Nanobody substitutions against a MarR family regulator

Target, a MarR family transcriptional regulator from Actinomycetes: MSKVSIAFDVLHALAVKGMAQAGPLAVSSGVSGDELNEELARITEEGLANHMAGRGLWRITPDGRAKHAQLLHEQLTDDTRQRLRPLYEQFLPLNTTFKETCTRWQIRGGAANDHTDTAYDQGLIGELGEIHAAAAGLIGRLAQVAARFGRYADRLADALTRVRGGEVKAFTGVLNESYHDIWMELHKDLLLSLDIDRATEEARQN

Starting binder, a 113-residue nanobody: QVQLQESGGGLVQPGGSLRLSCAASGTIVSLGLMGWYRQAPGKERELVASILGRRIIRYAESVEGRFTISRDNVKNTLYLQMNSLKPEDTAMYYCRDSLGNSWGQGTQVTVSS

Backbone model:
């Protein structure tokens, strides 16, 4: 892996997450060990990230977001963005379907789902499996356009395995490398890659 | 290449029924996020119903309880059964494979006295 590839991958993972510990950054960037630690130290020294050592967290700075946008624009040609755009349009209806399934995992009959009704939960896990099959196909097409998208496929598959194994938080748990966490990162990555404002895009989807 | 052909539209009185069909080629209906959309004159195209896999079916609030989406995997065909039709259901109806970003040409449904 080149130093240029490592530098982009680490900063990109941080830009997508906004703030993260080294472990989650290793998973999302595909960079680990000494290479990751060296790069985190470098971007902190350059003012692209703030290290909150007491919490083991790195947070991207405004300068870090500007540098990331520059590098991402250089990495993605206009042709690549044109090829990504129709795939993003395919993602939007699937995203709507996924969010509604997530809502029913969290809320049942107007109240929080306590996950005691096994038949109800198994039905939603079945729905997640069907969403996953569609998502895996779409991610495969995304990876043919920009290879870094391929990492989402394995991460989503691992989360689905955890859900099927009975780990309730693996479906929608915040900061749990849950299916929902990884899905939101994929969505953010697409928005960043296409230079789409999130607030404007969310308004358009309503 | 994907082709979607709708049929079954027409003129019907309020309270009547129609069944729309969408024959698909170049895509497998059972593997797609398939849907029916409609567009009335002067209005935006809107989702009517969608189906993904065996378990995930969604309806617009305005049609829930009156319309039923289904598919025949052997014939590779998507259906929309429309019952208790109202003048507000008048629109051009389109079949869509959302994951393939493909649309049919549309079939007109007109509900009028």
């Amino acid at each position: 892996m080149s130093k240029v590839s490592i530098a982009f991958d680490v900063l990109h993972a941080l830009a997508v997450k906004g703030m993260a510990q080294a472990g989650p950054l290793a998973v999302s960037s595909g960079v680990s060990g000494d290479e990751l630690n060296e790069e985190l130290a470098r971007i902190t020294e350059e003012g692209l990230a703030n290290h909150m050592a007491g919490r083991g967290l790195w947070r991207i700075t405004p300068d870090g977001r500007a540098k990331h946008a520059q590098l991402l624009h250089e990495q993605l040609t206009d042709d690549t963005r044109q090829r990504l755009r129709p795939l993003y349009e395919q993602f939007l209806p699937l995203n709507t379907t996924f969010k509604e399934t997530c809502t029913r995992w969290q809320i049942r009959g107007g109240a929080a789902n306590d996950h005691t009704d096994t038949a109800y939960d198994q039905g939603l896990i079945g729905e997640l499996g069907e969403i996953h099959a569609a998502a895996a196909g779409l991610i495969g097409r995304l990876a043919q356009v920009a290879a870094r998208f391929g990492r989402y496929a394995d991460r989503l598959a691992d989360a689905l395995t955890r859900v099927r194994g009975g780990e309730v938080k693996a479906f929608t748990g915040v900061l749990n490398e849950s299916y929902h966490d990884i899905w939101m990162e994929l969505h953010k990555d697409l928005l960043l890659s296409l230079d789409i404002d999130r607030a404007t895009e969310e308004a358009r989807q309503n | 290449q994907v082709q979607l052909q709708e049929s079954g539209g027409g003129l019907v009185q309020p309270g009547g029924s129609l069944r729309l069909s969408c024959a698909a080629s170049g895509t497998i209906v059972s593997l797609g996020l398939m849907g029916w959309y409609r567009q009335a004159p002067g209005k935006e195209r809107e989702l009517v119903a969608s189906i993904l896999g065996r378990r995930i079916i969604r309806y617009a609030e305005s049609v829930e309880g009156r319309f039923t989406i289904s598919r025949d995997n052997v014939k590779n065909t998507l259906y929309l059964q429309m019952n208790s039709l109202k003048p507000e259901d008048t629109a051009m109806y389109y079949c869509r494979d959302s994951l393939g970003n493909s649309w049919g040409q549309g079939t007109q449904v007109t509900v009028s006295s």

The site lies on target helices, running from Gln90 to Arg104 and from Gly126 to Ala134. It combines the nonpolar Pro93, Leu94, Ile131 and Ala134 with the acidic Glu100, Glu127 and Glu130. The binder starts with Leu33 in CDR1, Leu52, Arg54, Arg55, Ile56 and Arg58 in CDR2, and Ser98, Leu99 and Asn101 in CDR3 against the target. Numbering is sequential along each chain and follows no antibody scheme.

Every structure and binding outcome here is computed, and none is measured. Each design is made from, and compared with, the best so far, called the incumbent. Substitutions are always in the binder.

Design 1. The mutant is R54K with R55D, and it is classed as reducing predicted affinity. In the starting binder, both arginines hydrogen-bond through their backbones to target Glu130, and Arg55 also packs against target Gly126, Glu127 and Glu130. The variant has no reliable pose. An aspartate beside these glutamates may be repelled, though the two substitutions cannot be separated.

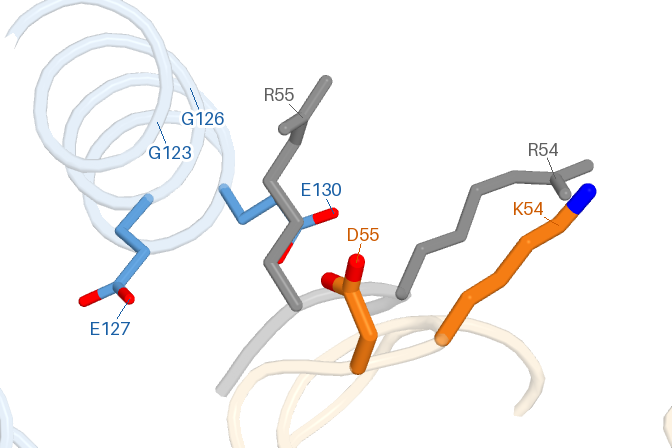
R54K and R55D laid onto the earlier pose near target Gly123, Gly126, Glu127 and Glu130, with old side chains gray, new ones orange and target residues blue. Throughout, dashed lines are the polar contacts of just the one model drawn; the text follows the consensus of the predictions, so the two can differ.

Design 2. R58G and S98Q are evaluated together, and the result is a looser predicted binder than the incumbent. Arg58 forms a salt bridge with target Glu100, and Ser98 rests on target Pro93. The variant cannot be placed with confidence. Glycine has no side chain to pair with the glutamate, which is a plausible cost.

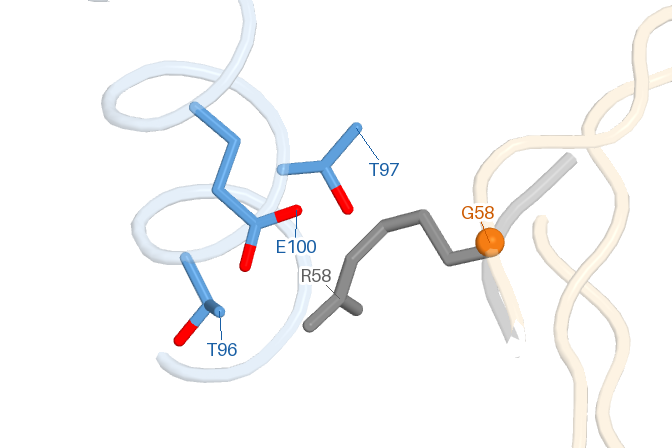
R58G superimposed on the earlier pose, with target Thr96, Thr97 and Glu100.

Design 3. In silico, the affinity of the R58Q, R96Y variant declines relative to the incumbent. Binder Arg96 in CDR3 only grazes target Glu89 and Pro93, so the loss of Arg58's charge beside target Glu100 is the more obvious suspect. No dependable pose emerges to confirm this.

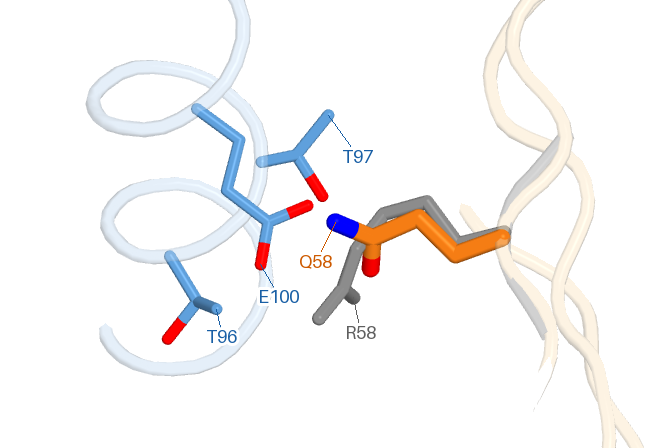
R58Q placed on the earlier pose, beside target Thr96, Thr97 and Glu100.

Design 4. The single substitution L99F is classed as lowering predicted affinity. Leu99 packs on target Ala134, and its backbone hydrogen-bonds to target Arg141. With phenylalanine the placement becomes uncertain, perhaps because the ring does not fit the way CDR3 sits in this binder.

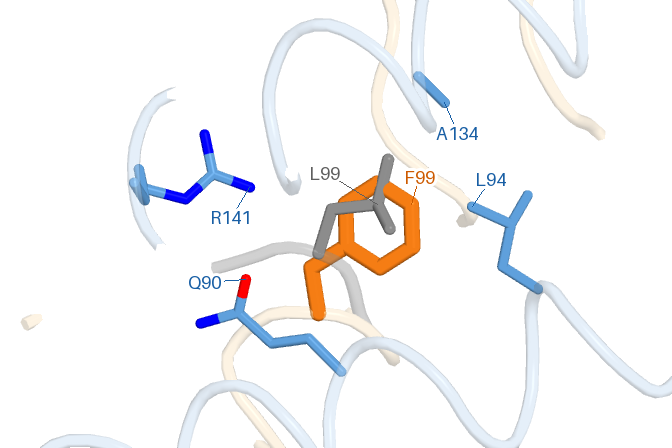
L99F with target Gln90, Leu94, Ala134 and Arg141.

Design 5. Here L52F is paired with R58Y, and the modelled binder is looser than the incumbent. Leu52 lies against target Ile131, where a rigid ring may be too bulky, and tyrosine cannot replace Arg58's salt bridge to target Glu100. Either could explain why no clear pose is found.

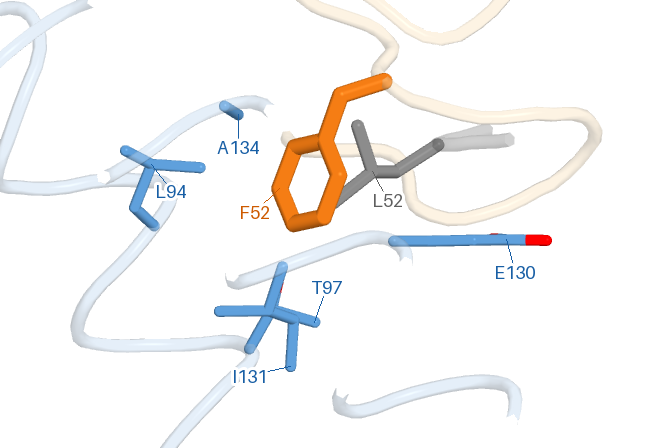
L52F among target Leu94, Thr97, Glu130, Ile131 and Ala134.

Design 6. In silico, affinity with I56V and S98L improves greatly, and this design becomes the incumbent. Ile56 packs on target Thr97, Glu127 and Ile131, whereas the smaller Val56 keeps only Glu127. Leu98 just brushes target Pro93, on which Ser98 packs. Elsewhere, binder Leu31 gains target Ala133 and binder Asn101 leaves target Gln90. These contacts do not explain so large a gain. A smaller residue at 56 may let CDR2 settle better, but neither substitution is tested alone.

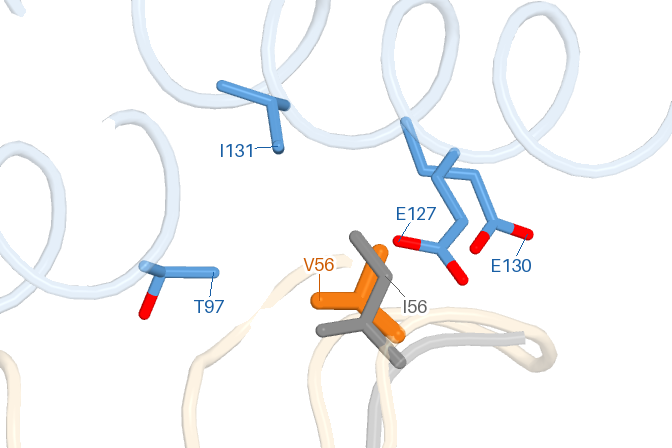
I56V with target Thr97, Glu127, Glu130 and Ile131.

Design 7. The mutant carrying V56I and L98E is classed as strongly reducing predicted affinity. Val56's packing on target Glu127 and Leu98's light touch on target Pro93 give way to an unresolved pose. Restoring isoleucine may undo part of the previous gain, and a charged glutamate is probably a poor partner for the nonpolar proline ring.

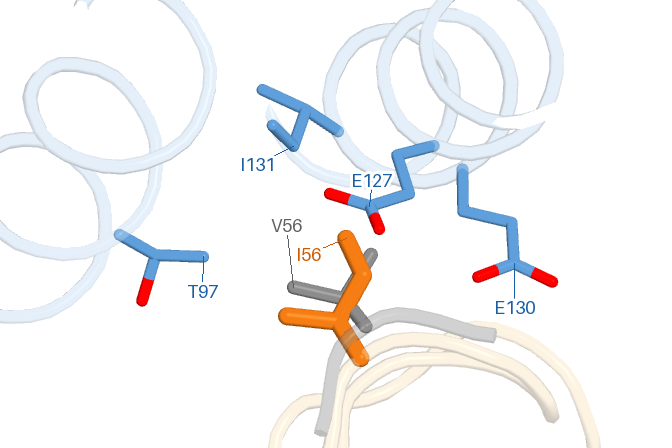
V56I beside target Thr97, Glu127, Glu130 and Ile131.

Design 8. L33F with R58K is under evaluation, and it gives a looser predicted binder than the incumbent. Phe33 extends Leu33's packing on target Pro93 to Leu94 and Thr97, but the pose shifts. In the incumbent, Arg58 forms salt bridges with target Glu100 and Glu127 and hydrogen-bonds to Thr101, despite the nearby positive charge of target Arg104. Lys58 merely skims target Thr96 and Gln205. Binder Leu52 moves from target Ile131 to Pro93 and Thr96, and binder Arg54 trades its backbone bond to target Glu130 for packing on Glu127. Charge alone may be insufficient at 58, or the larger Phe33 may displace the binder.

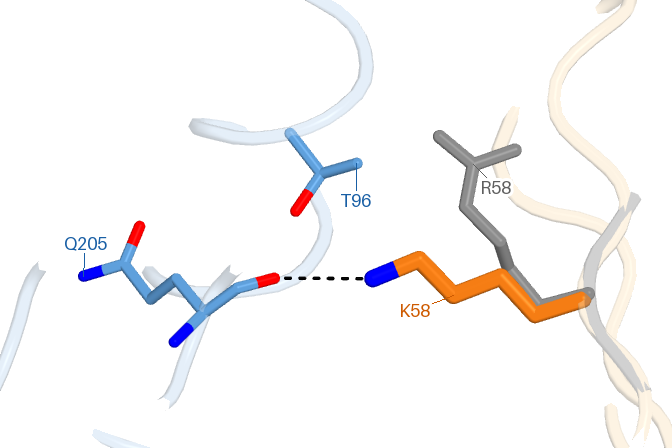
R58K with target Thr96 and Gln205, the old binder laid onto the new pose.

Design 9. Computed affinity for the L52M, R54L variant falls below the incumbent's. Met52 reaches target Leu94 and Ala134 as well as the Ile131 that Leu52 touches, and Leu54 keeps the backbone hydrogen bond to target Glu130. The contacts do not account for the decline, though a nonpolar leucine may be ill suited to this acidic edge.

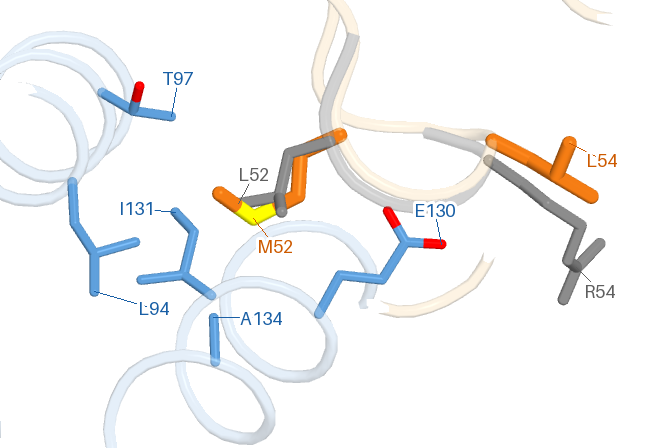
L52M and R54L with target Leu94, Thr97, Glu130, Ile131 and Ala134.

Design 10. The mutant is L99F, now alongside Val56 and Leu98. It is classed as enhancing predicted affinity and becomes the incumbent. In this background Leu99 only grazes target Gln90, Pro93 and Leu94, while Phe99 packs against all of them and Ala134, although binder Leu31 loses target Ala133. The ring appears to fill a largely nonpolar space between the helices. The same substitution lowers predicted affinity in design 4, so its value depends on the rest of the binder.

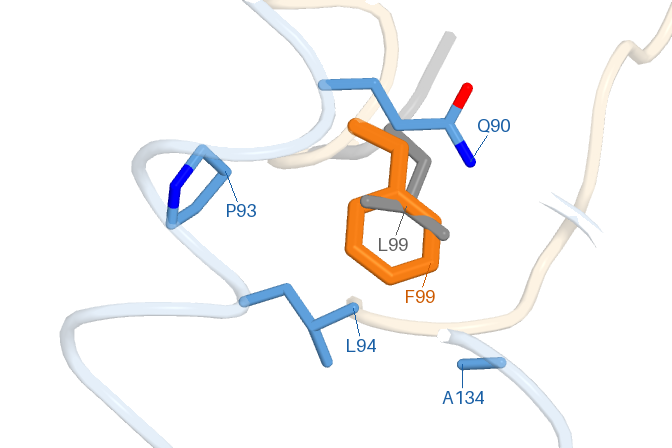
L99F among target Gln90, Pro93, Leu94 and Ala134.

Design 11. V56L and R58H are evaluated as a pair, and the predicted binding is far looser than the incumbent's. Val56 packs on target Glu127, and Arg58 by now adds a hydrogen bond to the backbone of target Thr97 to its links with Glu100, Thr101 and Glu127. The variant has no trustworthy pose. Histidine is shorter and mostly uncharged, so it is unlikely to sustain that network, and leucine may crowd position 56.

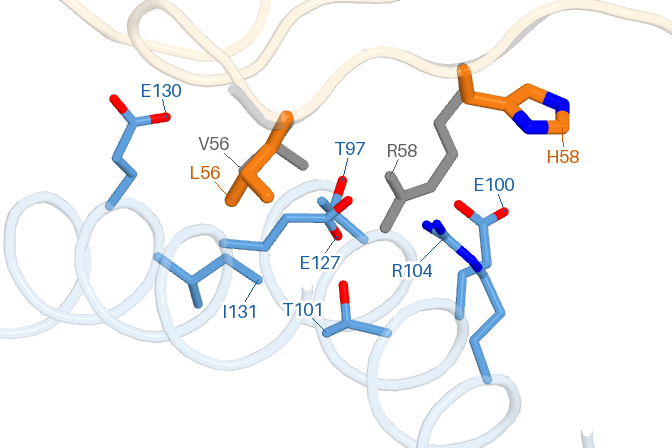
V56L and R58H laid onto the earlier pose, with target Thr97, Glu100, Thr101, Arg104, Glu127, Glu130 and Ile131.

Design 12. In silico, the L52F, R54K variant's affinity drops sharply. In the incumbent, Leu52 packs on target Ile131 and Ala134, and Arg54's backbone bonds to target Glu130. The variant's placement is uncertain. Lysine could in principle keep a backbone bond, which casts suspicion on the ring at 52, but both substitutions have already appeared in designs that fall short.

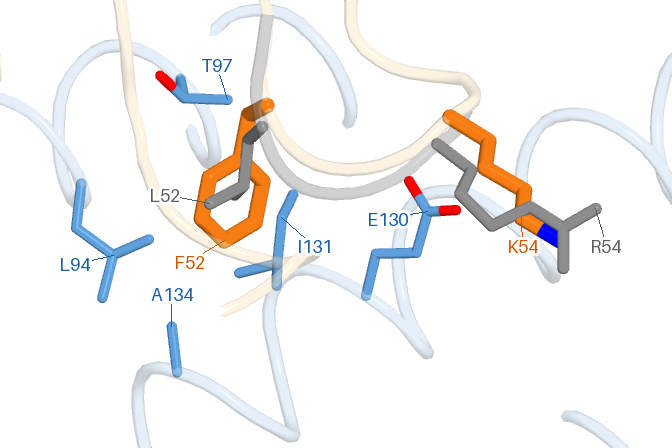
L52F and R54K near target Leu94, Thr97, Glu130, Ile131 and Ala134.

Design 13. The combination of V56N and F99L is classed as greatly reducing predicted affinity. Where Val56 packs only on target Glu127, Asn56 also meets Thr97 and Ile131, and hydrogen-bonds to Glu130 and the Glu127 backbone. Leu99, however, replaces Phe99's broad packing with a backbone bond to target Gln90, and binder Arg58 loses its bond to target Thr97. The added polar contacts apparently do not make up for the lost ring, and burying an amide may carry its own cost.

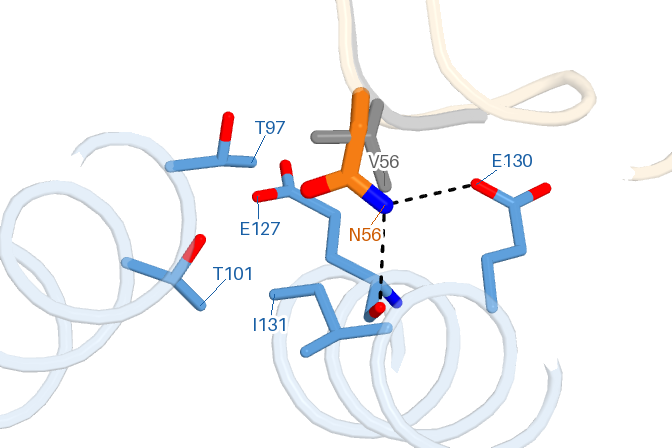
V56N with target Thr97, Thr101, Glu127, Glu130 and Ile131.

Design 14. With V29I and F99I under evaluation, the result is a looser modelled binder than the incumbent. Position 29 in CDR1 makes no lasting target contact with either residue. Ile99 keeps target Gln90 but gives up Pro93, Leu94 and Ala134, and binder Arg58 again loses its bond to target Thr97. The branched side chain probably cannot span the space the ring covers.

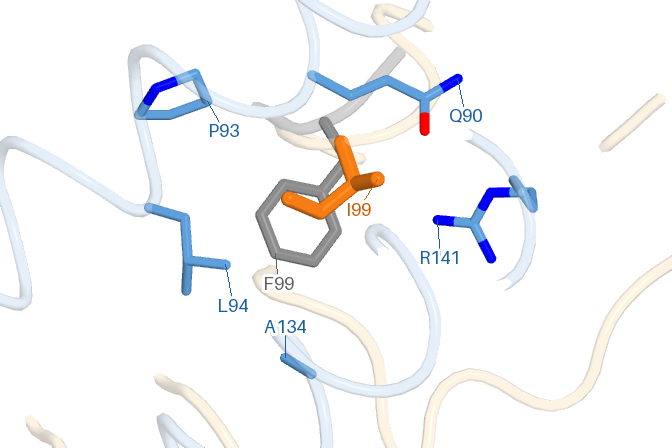
F99I with target Gln90, Pro93, Leu94, Ala134 and Arg141.

Design 15. Computed affinity for L52F with R55N declines steeply from the incumbent's. Leu52 sits on target Ile131 and Ala134, while Arg55 packs on target Gly126 and Glu130 and bonds to the latter through its backbone. No convincing pose is obtained, as with each earlier Phe52 variant. Asparagine also removes length and positive charge beside an acidic helix, so both substitutions may contribute.

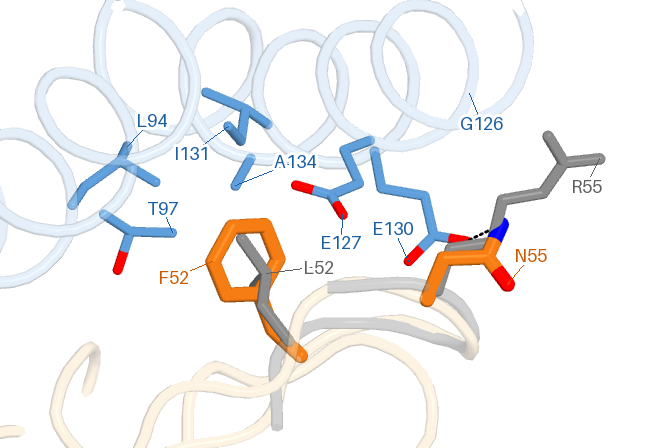
L52F and R55N with target Leu94, Thr97, Gly126, Glu127, Glu130, Ile131 and Ala134.

Design 16. The mutant is L33W with R55G, and it is classed as strongly lowering predicted affinity. The variant cannot be positioned reliably. Tryptophan may be too large for the spot where Leu33 meets target Pro93, and glycine removes the side chain that Arg55 lays along target Gly126 and Glu130.

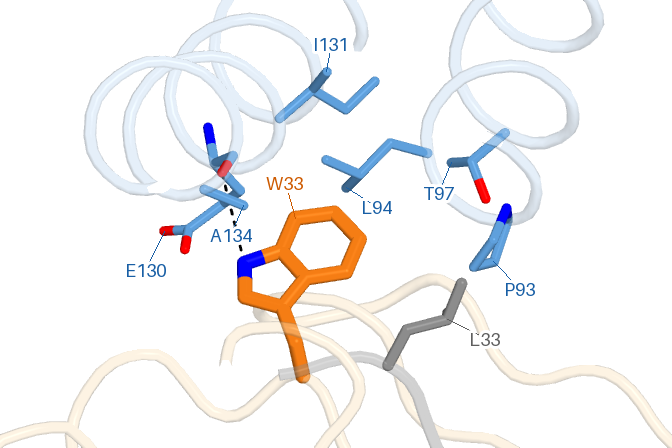
L33W near target Pro93, Leu94, Thr97, Glu130, Ile131 and Ala134.

Design 17. R54S and R55K are evaluated together, giving a tighter predicted binder that replaces the incumbent. Ser54 keeps Arg54's backbone hydrogen bond to target Glu130 and adds another, presumably through its hydroxyl. Lys55 preserves Arg55's charge, its packing on target Gly126 and Glu130, and its backbone bond. The new hydrogen bond is a plausible source of the gain, although the substitutions are not tested separately.

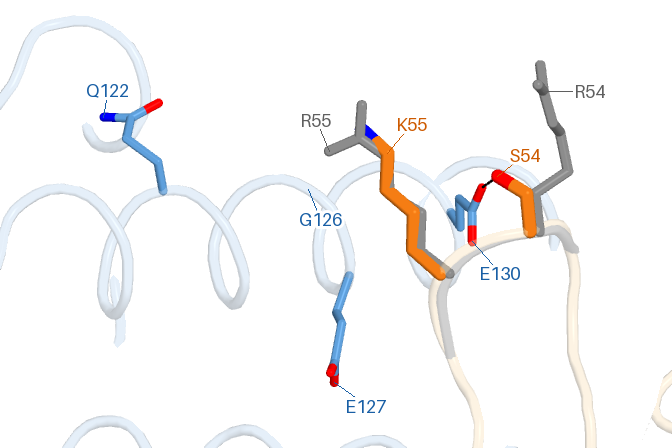
R54S and R55K with target Gln122, Gly126, Glu127 and Glu130.

Design 17 is the best overall, with a confidently modelled interface and much stronger predicted binding than the starting nanobody. It carries I56V and S98L from design 6, L99F from design 10, and its own R54S and R55K.

Final binder: QVQLQESGGGLVQPGGSLRLSCAASGTIVSLGLMGWYRQAPGKERELVASILGSKVIRYAESVEGRFTISRDNVKNTLYLQMNSLKPEDTAMYYCRDLFGNSWGQGTQVTVSS

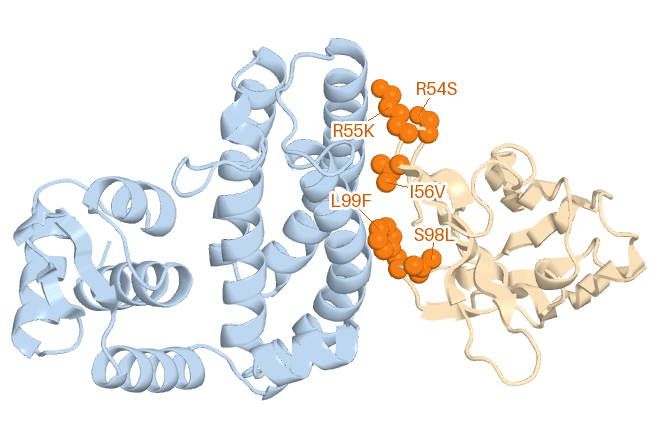
The final complex, with the target pale blue, the binder pale orange and the side chains that differ from the start as orange spheres.

Against this target, the predictions favor a CDR2 that complements the acidic residues. Binder positions 54 to 56 offer backbone hydrogen bonds to target Glu130, with a small hydroxyl side chain at 54, a long positive one at 55 and a compact valine at 56. Arginine at 58 links target Thr97, Glu100, Thr101 and Glu127, and every design that replaces it does worse, though always with a second substitution present.

On the nonpolar surface, the predictions favor leucine at binder positions 33 and 98 against target Pro93, and at 52 against target Ile131 and Ala134. Phenylalanine at 99 covers target Gln90, Leu94 and Ala134, but is favored only once Val56 and Leu98 are in place. On the evidence of mostly paired substitutions, the changes to avoid are aromatic rings at 33 or 52, acidic residues at 55 or 98, loss of the positive side chain at 55 or 58, and anything larger than valine at 56.